Designing a minibinder against a Vibrionaceae DhaK domain-containing protein

This site on a DhaK domain-containing protein from Vibrionaceae posed a mixed chemical problem. Hydrophobic side chains on its helices lay close to acidic ones, so a binder had to cover greasy surface without stranding charged groups away from water or a partner.

Target sequence: MAKDSKDISVKSRLKEFEQTHQDNIVIQWDPLVVFRHPHYQKNKVALVSGGGSGHEPLHAGFVGEGMLDAACPGEIFTSPSPDQITSAIHQSDTGKGVLLIVKNYQGDRMNFEIAAELSESDTLMVLVNDDATQSDRDSARGLAGVVVVEKMLGAAAERGLTLEALAELGDDIVSRTRTIGVAFSTCSFRKMAGSLESHEVEYGVGIHGELGISRIPRSPINVLIPKMIDDILQSLEAASSQPILMVNGLGAALASDLDLALEEAQKVLAEKGMPVARTLVGTFATTLDTDGISLTVVDARPEWIELWDSPATTPALAIG

Starting minibinder, 63 residues: MKLSKSKKLAKEFVKEEFLSGNKPYLYEVFKDKDGNPVYIVLVKIDGKKRIYEFYKGKKKRLI

Modelled complex:
């Protein structure tokens, strides 16, 4: 079912996605929006997200019962337009308001803000800025931690929380979620200067193939993972005794490498007195064909474990 | 929030184009060699594209 095509057309990818997942989602083609299948719509606050294409399954793969009500796919690495976002808001709002889950990039912020300002619906915004390599939260990028936010807010919305309560919960979850990515190869879409040397890794990458904060020597997993965990925990300032851990492939990482990273990260966290309460491993928020991984640690409040365990049925994630 | 004159102009222009029935959006933001922000707005009209630059407080149509 995976394509070998070098075709990066948003439309082409979504046609295959539609055929594979027609029980879970419905696609509106103009303006382009992916919606939760009508069988799973409920009278609740609607969750709407979106972003540039090229990160699949993020975000369209998380549309469904227990997670998103709609996702707006932009062009490759390019924010969705206000036209797409206003349509998603209008079509999803049941009268309980719409929560916008927005990754912290200038284009996404502006286009979602404009759509919210132009909409007649009640809206609030949760800004996802989980990048651990940035000390200034206002400028920190939104990375794979958005999957965590979508999962737990999805559960809370299904339980009937109000728009204001969801926004407060979302901000709290974001504040306790940190992510670091590492790339072992340069994304083929990017035309950046200099290919990554075979003895190096790009440390602190985002999901757009942009430069990380540094290039460091290629290291064994038992050196790299502890460094990533240490930097994440330093960014969190406080540590949960039972965190949630997500290991995410950036596109080309092998499942066996993700499993090894998961094992090492769990070991490192346990050694620090923080045995992992829940895990998620897979390829969720990608940078096209980038060979790399990211780790996300959630300094979870005990009550959030029930949100994490709550049922979800989406193309990319099924729980319960 | 950045209070760039160019950012304000770009945002207001996107809102104006949307209300006019066109399909605008902030397409790209980057900095010139001196660190000044450049905002690129794309407007889709009947299958065609118009591209605008908001830079150093001025709007300029590129395409």
């Amino acid at each position: 079912m995976a394509k070998d095509s070098k075709d990066i057309s948003v439309k082409s990818r979504l046609k295959e996605f539609e055929q594979t997942h027609q029980d879970n989602i419905v696609i509106q083609w103009d303006p382009l929006v992916v919606f939760r299948h009508p069988h799973y719509q409920k009278n609740k606050v609607a969750l709407v997200s979106g972003g540039g294409s090229g990160h699949e399954p993020l975000h369209a793969g998380f549309v469904g019962e227990g997670m998103l009500d709609a996702a707006c796919p932009g062009e490759i690495f390019t924010s969705p337009s206000p036209d797409q976002i206003t349509s998603a808001i209008h079509q999803s709002d049941t009268g309980k308001g719409v929560l916008l889950i927005v990754k912290n990039y200038q284009g996404d912020r502006m286009n979602f803000e404009i759509a919210a300002e132009l909409s007649e619906s009640d809206t609030l915004m949760v800004l996802v800025n989980d990048d651990a390599t940035q000390s200034d939260r206002d400028s920190a990028r939104g990375l794979a931690g958005v999957v965590v936010v979508e999962k737990m807010l999805g559960a809370a919305a299904e339980r009937g929380l109000t728009l204001e309560a969801l926004a407060e919960l979302g901000d709290d979850i974001v504040s306790r979620t940190r992510t670091i990515g590492v790339a072992f190869s340069t994304c083929s879409f990017r035309k950046m200067a200099g290919s990554l040397e075979s003895h190096e890794v790009e440390y602190g990458v985002g999901i757009h193939g942009e430069l990380g904060i540094s290039r460091i020597p290629r290291s064994p997993i038992n050196v790299l993972i502890p460094k990533m965990i240490d930097d994440i925990l330093q960014s969190l300032e406080a540590a949960s005794s039972q965190p949630i851990l997500m290991v995410n492939g950036l596109g080309a990482a092998l499942a066996s490498d993700l499993d090894l990273a998961l094992e090492e990260a769990q070991k490192v966290l346990a050694e620090k007195g923080m045995p992992v309460a829940r895990t998620l491993v897979g390829t969720f928020a990608t940078t096209l064909d980038t060979d790399g991984i990211s780790l996300t640690v959630v300094d979870a409040r005990p009550e959030w474990i029930e949100l994490w365990d709550s049922p979800a049925t989406t193309p990319a994630l099924a729980i319960g | 929030m950045k209070l760039s004159k160019s950012k304000k102009l770009a945002k207001e222009f996107v809102k104006e184009e949307f209300l006019s029935g066109n399909k605008p959006y902030l397409y790209e933001v980057f900095k010139d060699k001196d660190g000044n922000p450049v905002y690129i707005v794309l407007v889709k009209i009947d299958g065609k594209k118009r591209i605008y630059e908001f830079y150093k407080g001025k709007k300029k149509r590129l395409i």

All structures and binding outcomes here were predicted by computer, not measured. Each design was built on the best one so far, called the reference, and compared with it.

The first design combined K11R and L26S. Lys11, in the binder's helix, lay against target Met110 and Ile114 and formed salt bridges with Glu113 and Glu117. Leu26, in its first strand, covered target Gly107 and Met110 and made a backbone hydrogen bond to Asn111. The predicted loss was large, and the binder could not be placed reliably. Arginine preserves the charge, so removing leucine's hydrophobic bulk was the likelier cause.

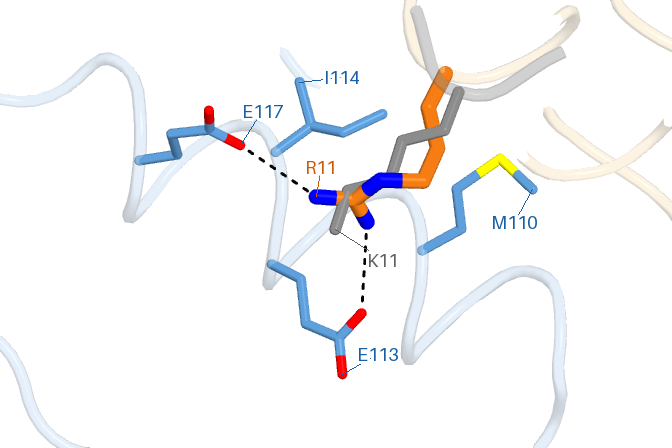
K11R, with the old side chain in gray, the new one in orange, and target Met110, Glu113, Ile114 and Glu117 in blue. In every panel, a dashed line is a polar contact in that particular model; the text goes by what most predictions agree on, which may be fewer bonds.

K11Q and F18A changed the same lysine along with helix residue Phe18, which rested on target Pro82, Asp83 and Leu118. The modelled interface deteriorated sharply, leaving no trustworthy binding position. Glutamine cannot form salt bridges and alanine cannot fill a ring's space, so either could have contributed.

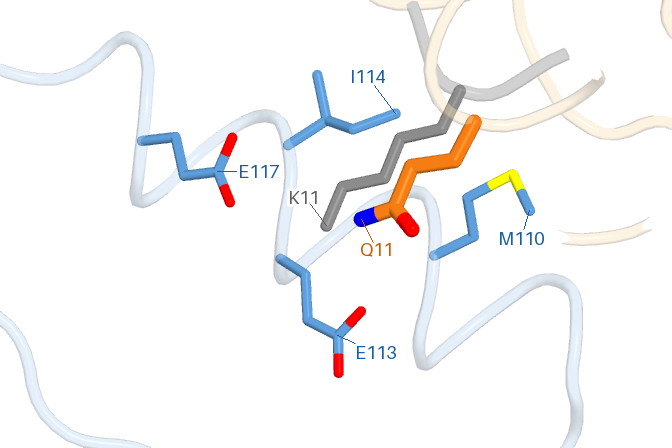
K11Q beside target Met110, Glu113, Ile114 and Glu117.

Next came V14W, L26S and K49R. Helix residue Val14 touched target Ile114, Leu26 covered target Gly107 and Met110, and Lys49 in the third strand grazed target Glu75. A large predicted loss followed, again without a dependable pose. Tryptophan may have been too bulky, though the serine was a suspect here too.

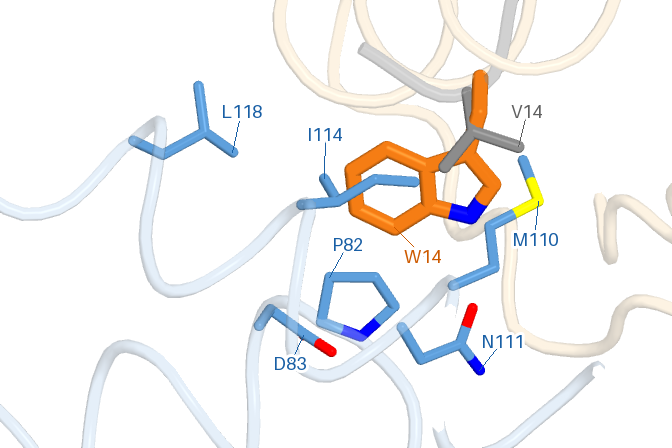
V14W among target Pro82, Met110, Ile114 and Leu118.

K15N and Y25S altered a helix lysine that met target Ile114 and paired with Glu117, and a first-strand tyrosine lying on target Thr78 and Ser81. The modelled interface deteriorated badly, and no convincing complex emerged. Both replacements were shorter, plausibly giving up charge pairing and packing at once.

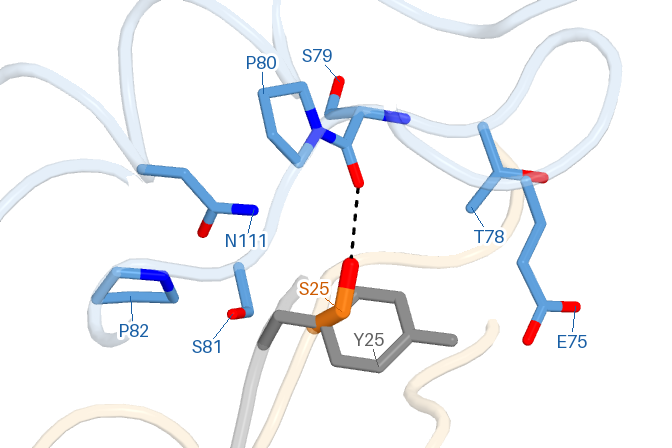
Y25S near target Thr78, Ser79, Ser81 and Asn111.

L9Q was paired with K23R. Leu9 in the helix had no lasting target contact, while Lys23 in the first strand formed a salt bridge with target Asp30 and leaned on Asp83. The result was a predicted gain, and this became the reference. Gln9 stayed off the target, but Arg23 paired with both aspartates. Its broad guanidinium group probably suited the acidic pair, although the mutations were not tested separately.

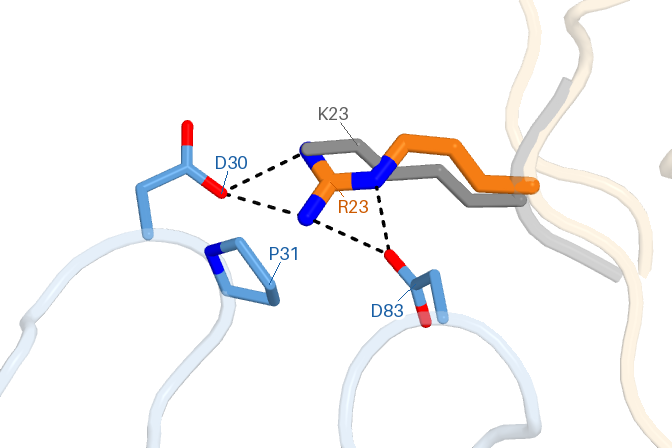
K23R with target Asp30, Pro31 and Asp83.

L3M and Y25F changed a helix residue outside the interface and the tyrosine that now rested on target Ser81. The modelled interface improved, and both were carried forward. Phe25 kept that contact and Met3 made none, so the contacts did not explain the gain. The tyrosine hydroxyl at least appeared dispensable.

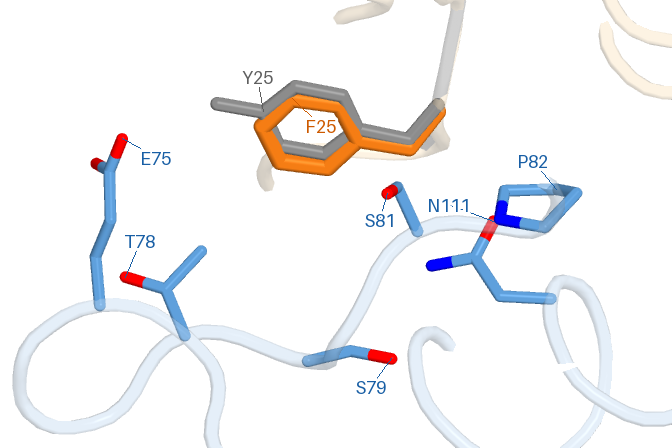
Y25F near target Thr78, Ser81 and Pro82.

K11R returned alongside K31Y and K48E. Lys11 still reached target Glu113 and Glu117, whereas Lys31 and Lys48, in the first and third strands, had no regular partner on the target. The prediction was essentially unchanged, so the reference stood. Tyr31 hydrogen-bonded to target Gln106, and binder Lys15 gained packing against Glu117. Arg11 kept its packing and the bridge to Glu117 but lacked the one to Glu113. These effects may have cancelled.

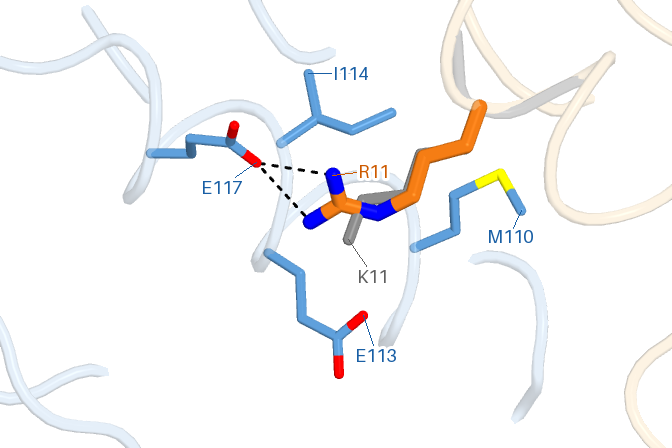
K11R against target Met110, Glu113, Ile114 and Glu117.

Another design took K11R and K31Y with V14I, at the valine touching target Ile114. It brought a predicted gain and became the reference. Arg11 bridged to both target glutamates while lying on Met110 and Ile114, Ile14 kept valine's contact, and Tyr31 again bonded to target Gln106. Isoleucine's extra carbon may have tightened the packing, but this design also lacked K48E, so V14I could not take sole credit.

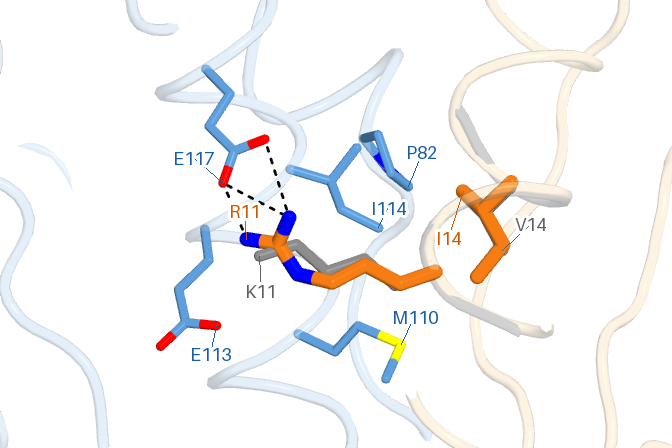
K11R and V14I with target Met110, Glu113, Ile114 and Glu117.

S4T, N36K and K49D involved Ser4 in the helix and Asn36 in the second strand, both off the interface, and Lys49, which now brushed target Asp4. The modelled interface held level, and none was kept. The new residues made no persistent target contact, suggesting that the lysine's glancing touch mattered little.

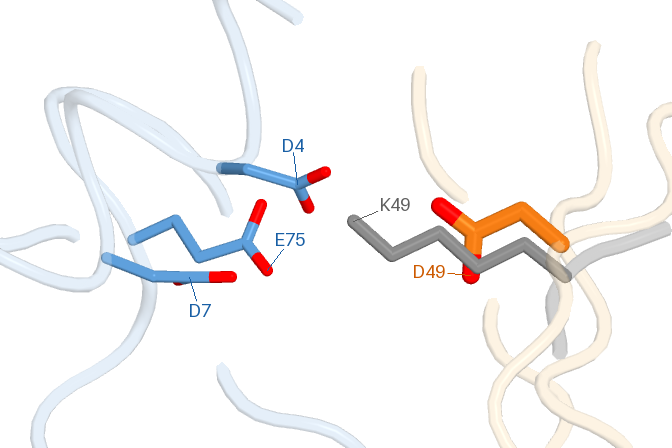
K49D near target Asp4, Asp7 and Glu75.

L19Y and I63N replaced a helix leucine resting on target Leu118 and a fourth-strand residue outside the interface. There was neither a clear predicted gain nor a loss, and the reference stayed. Tyr19 still met Leu118, binder Tyr39 picked up target Met110, and binder Lys49 paired with Glu75. However, binder Lys15 slipped off Ile114, and Phe18 off target Pro82 and Thr86, apparently an even trade.

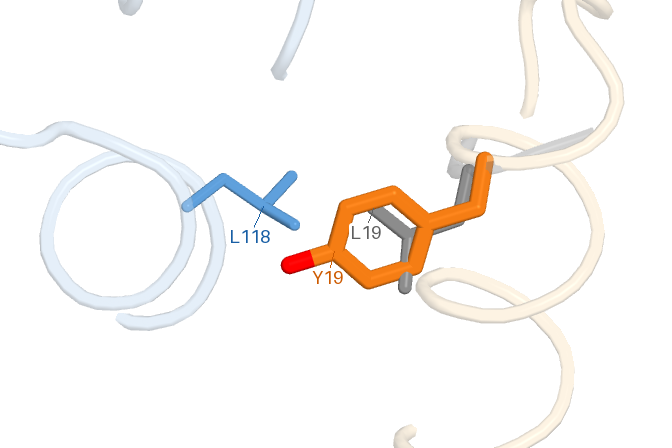
L19Y beside target Leu118.

N36K was then tried with D46N, in a binder loop. Neither original residue engaged the target consistently. The prediction stayed about the same, and both were dropped. Their replacements also stayed clear, probably explaining why the added net positive charge did little.

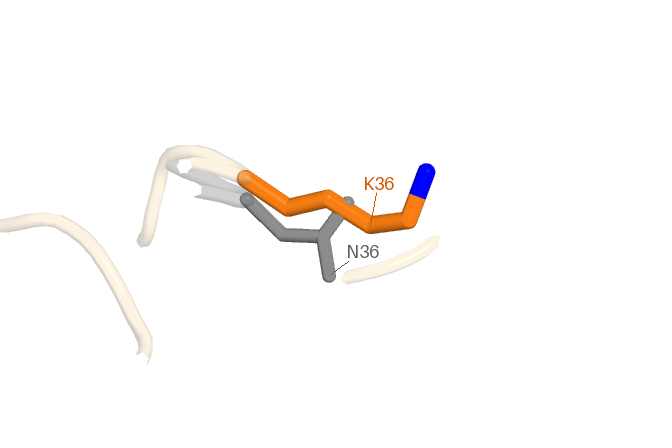
N36K, with no target residue near enough to draw.

F18Q and R23D changed the ring that now lay on target Pro82, Asp83, Thr86 and Leu118, and the arginine bridging target Asp30 and Asp83. The predicted loss was severe, with no reliable placement of the binder. Losing aromatic packing and putting an acid beside acids were both plausible causes.

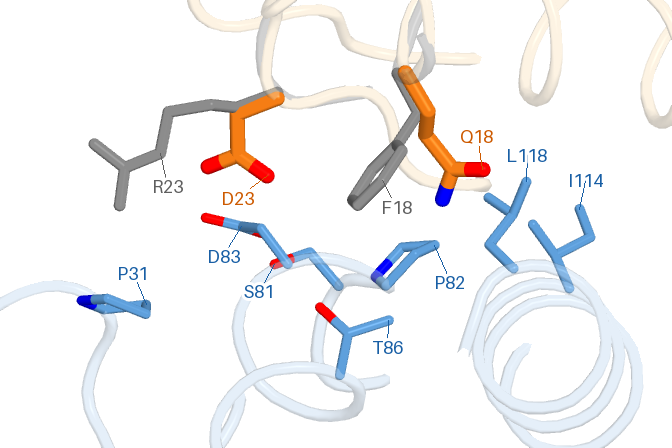
F18Q and R23D overlaid on the earlier design's pose, with target Pro82, Asp83, Thr86 and Leu118.

S20K in the helix accompanied D46N, both at positions without stable target contacts. The modelled interface was comparable to the reference, which was retained. Neither new residue found a partner, again suggesting that charge away from the contact surface had little effect.

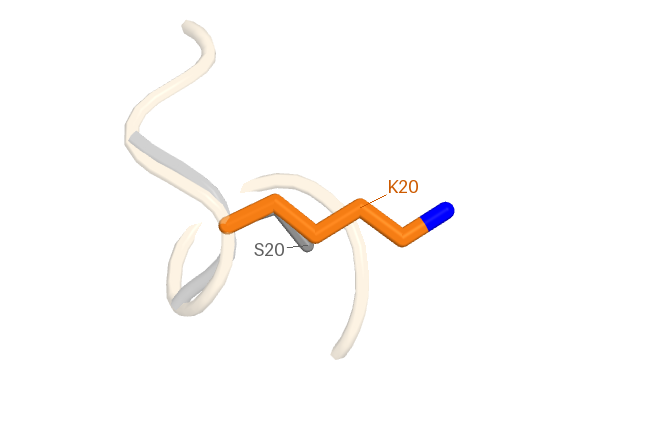
S20K, with no target residue within drawing range.

I14R and L26F enlarged the isoleucine on target Ile114 and the leucine on target Gly107 and Met110. The modelled interface deteriorated greatly. The binder adopted a different pose, with Arg14 paired to target Glu117 and Phe26 off the target. A charge in a hydrophobic spot may have driven the shift, or the larger ring may have fitted poorly.

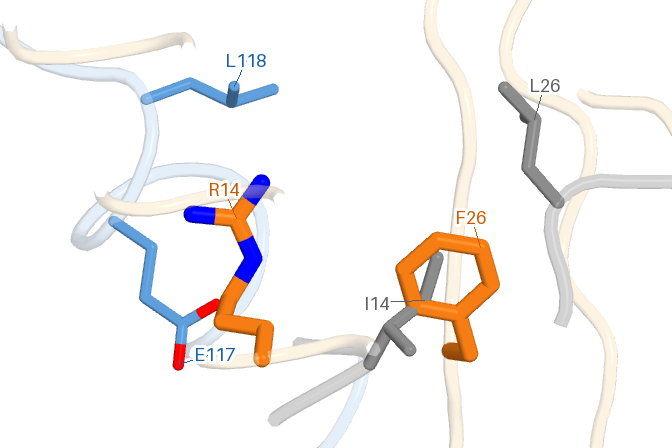
L26F and I14R, with the old binder overlaid on the new pose near target Glu117 and Leu118.

L19F, R23F and Y27F came together. Leu19 touched target Leu118, Arg23 paired with the target aspartates, and first-strand Tyr27 lay on target Lys3 and Thr78, hydrogen-bonding to the lysine. This produced a large predicted loss. Phe19 kept Leu118, but Phe23 merely rested on Asp83 and Phe27 held only Thr78. Binder Lys15 and Phe18 also lost target Ile114 and Thr86, respectively. The missing salt bridges and hydrogen bond seemed the likeliest explanation.

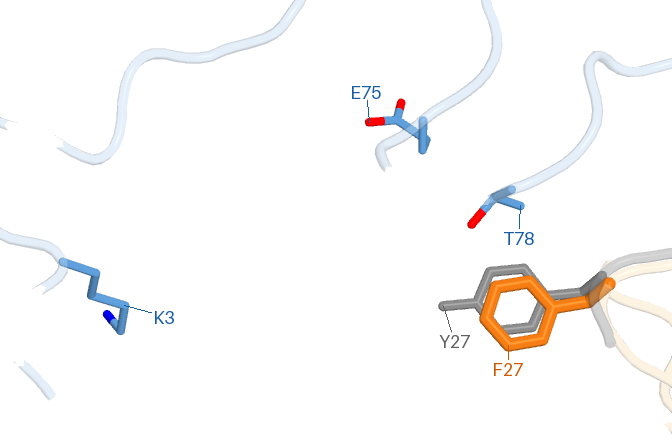
Y27F with target Lys3, Glu75 and Thr78.

F18N and L26F replaced the ring spanning target Pro82, Asp83, Thr86 and Leu118 and the leucine over target Gly107 and Met110. The modelled interface deteriorated steeply. Asn18 retained only Leu118, and binder Lys15 left target Ile114. Phe26 kept leucine's contacts, including the backbone bond, and added target Gln106. That pointed toward the lost ring at position 18, without clearing L26F.

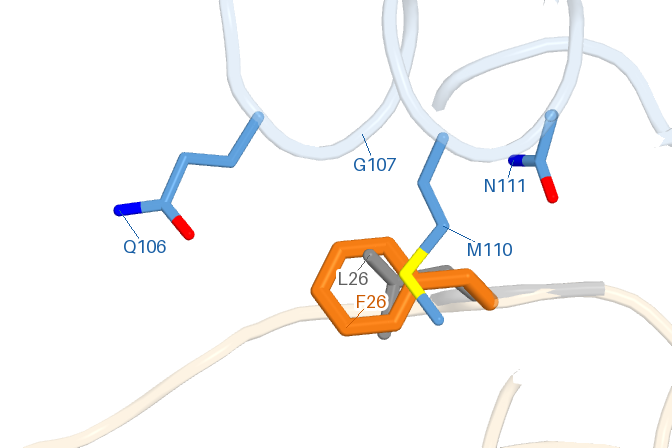
L26F among target Gln106, Gly107, Met110 and Asn111.

The best design overall was the eighth, carrying L3M, L9Q, K11R, V14I, K23R, Y25F and K31Y. It showed a large predicted gain over the start and a confidently modelled interface.

Final sequence: MKMSKSKKQAREFIKEEFLSGNRPFLYEVFYDKDGNPVYIVLVKIDGKKRIYEFYKGKKKRLI

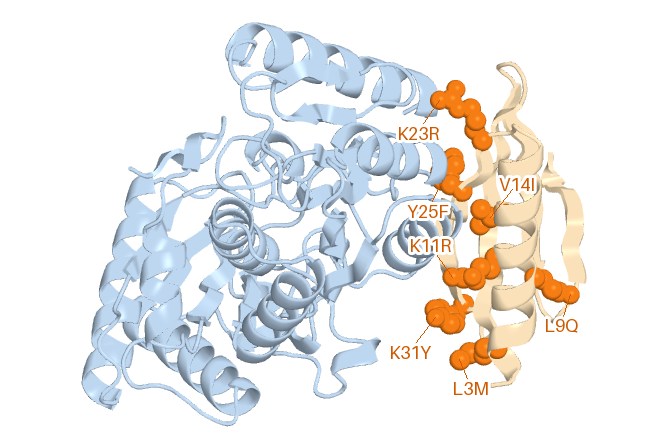
The whole final complex, with the target in pale blue, the binder in pale orange and side chains that differ from the start as orange spheres.

The predictions favored a hydrophobic center on the binder's helix and first strand: Ile14 against target Ile114, an aromatic Phe18 reaching from target Pro82 to Leu118, and Leu26 over target Gly107 and Met110, with its backbone bond to Asn111. Position 25 suited a plain aromatic ring, and position 19 accepted leucine or tyrosine. Around that center, they favored long basic side chains facing target acids, with Arg11 at Glu113 and Glu117, Lys15 at Glu117, and Arg23 at Asp30 and Asp83. Binder Lys44 also paired with Glu75 but was never varied. Tyr27 and Tyr31 supplied hydrogen bonds to target Lys3 and Gln106.

Since mutations always came in groups, the warnings were inferences. The predictions disfavored designs with smaller or more polar residues at binder positions 18, 25 and 26, phenylalanine at 26, tryptophan or arginine at 14, or no positive charge at 11, 15 or 23. Adding positive charge outside the interface brought no predicted benefit.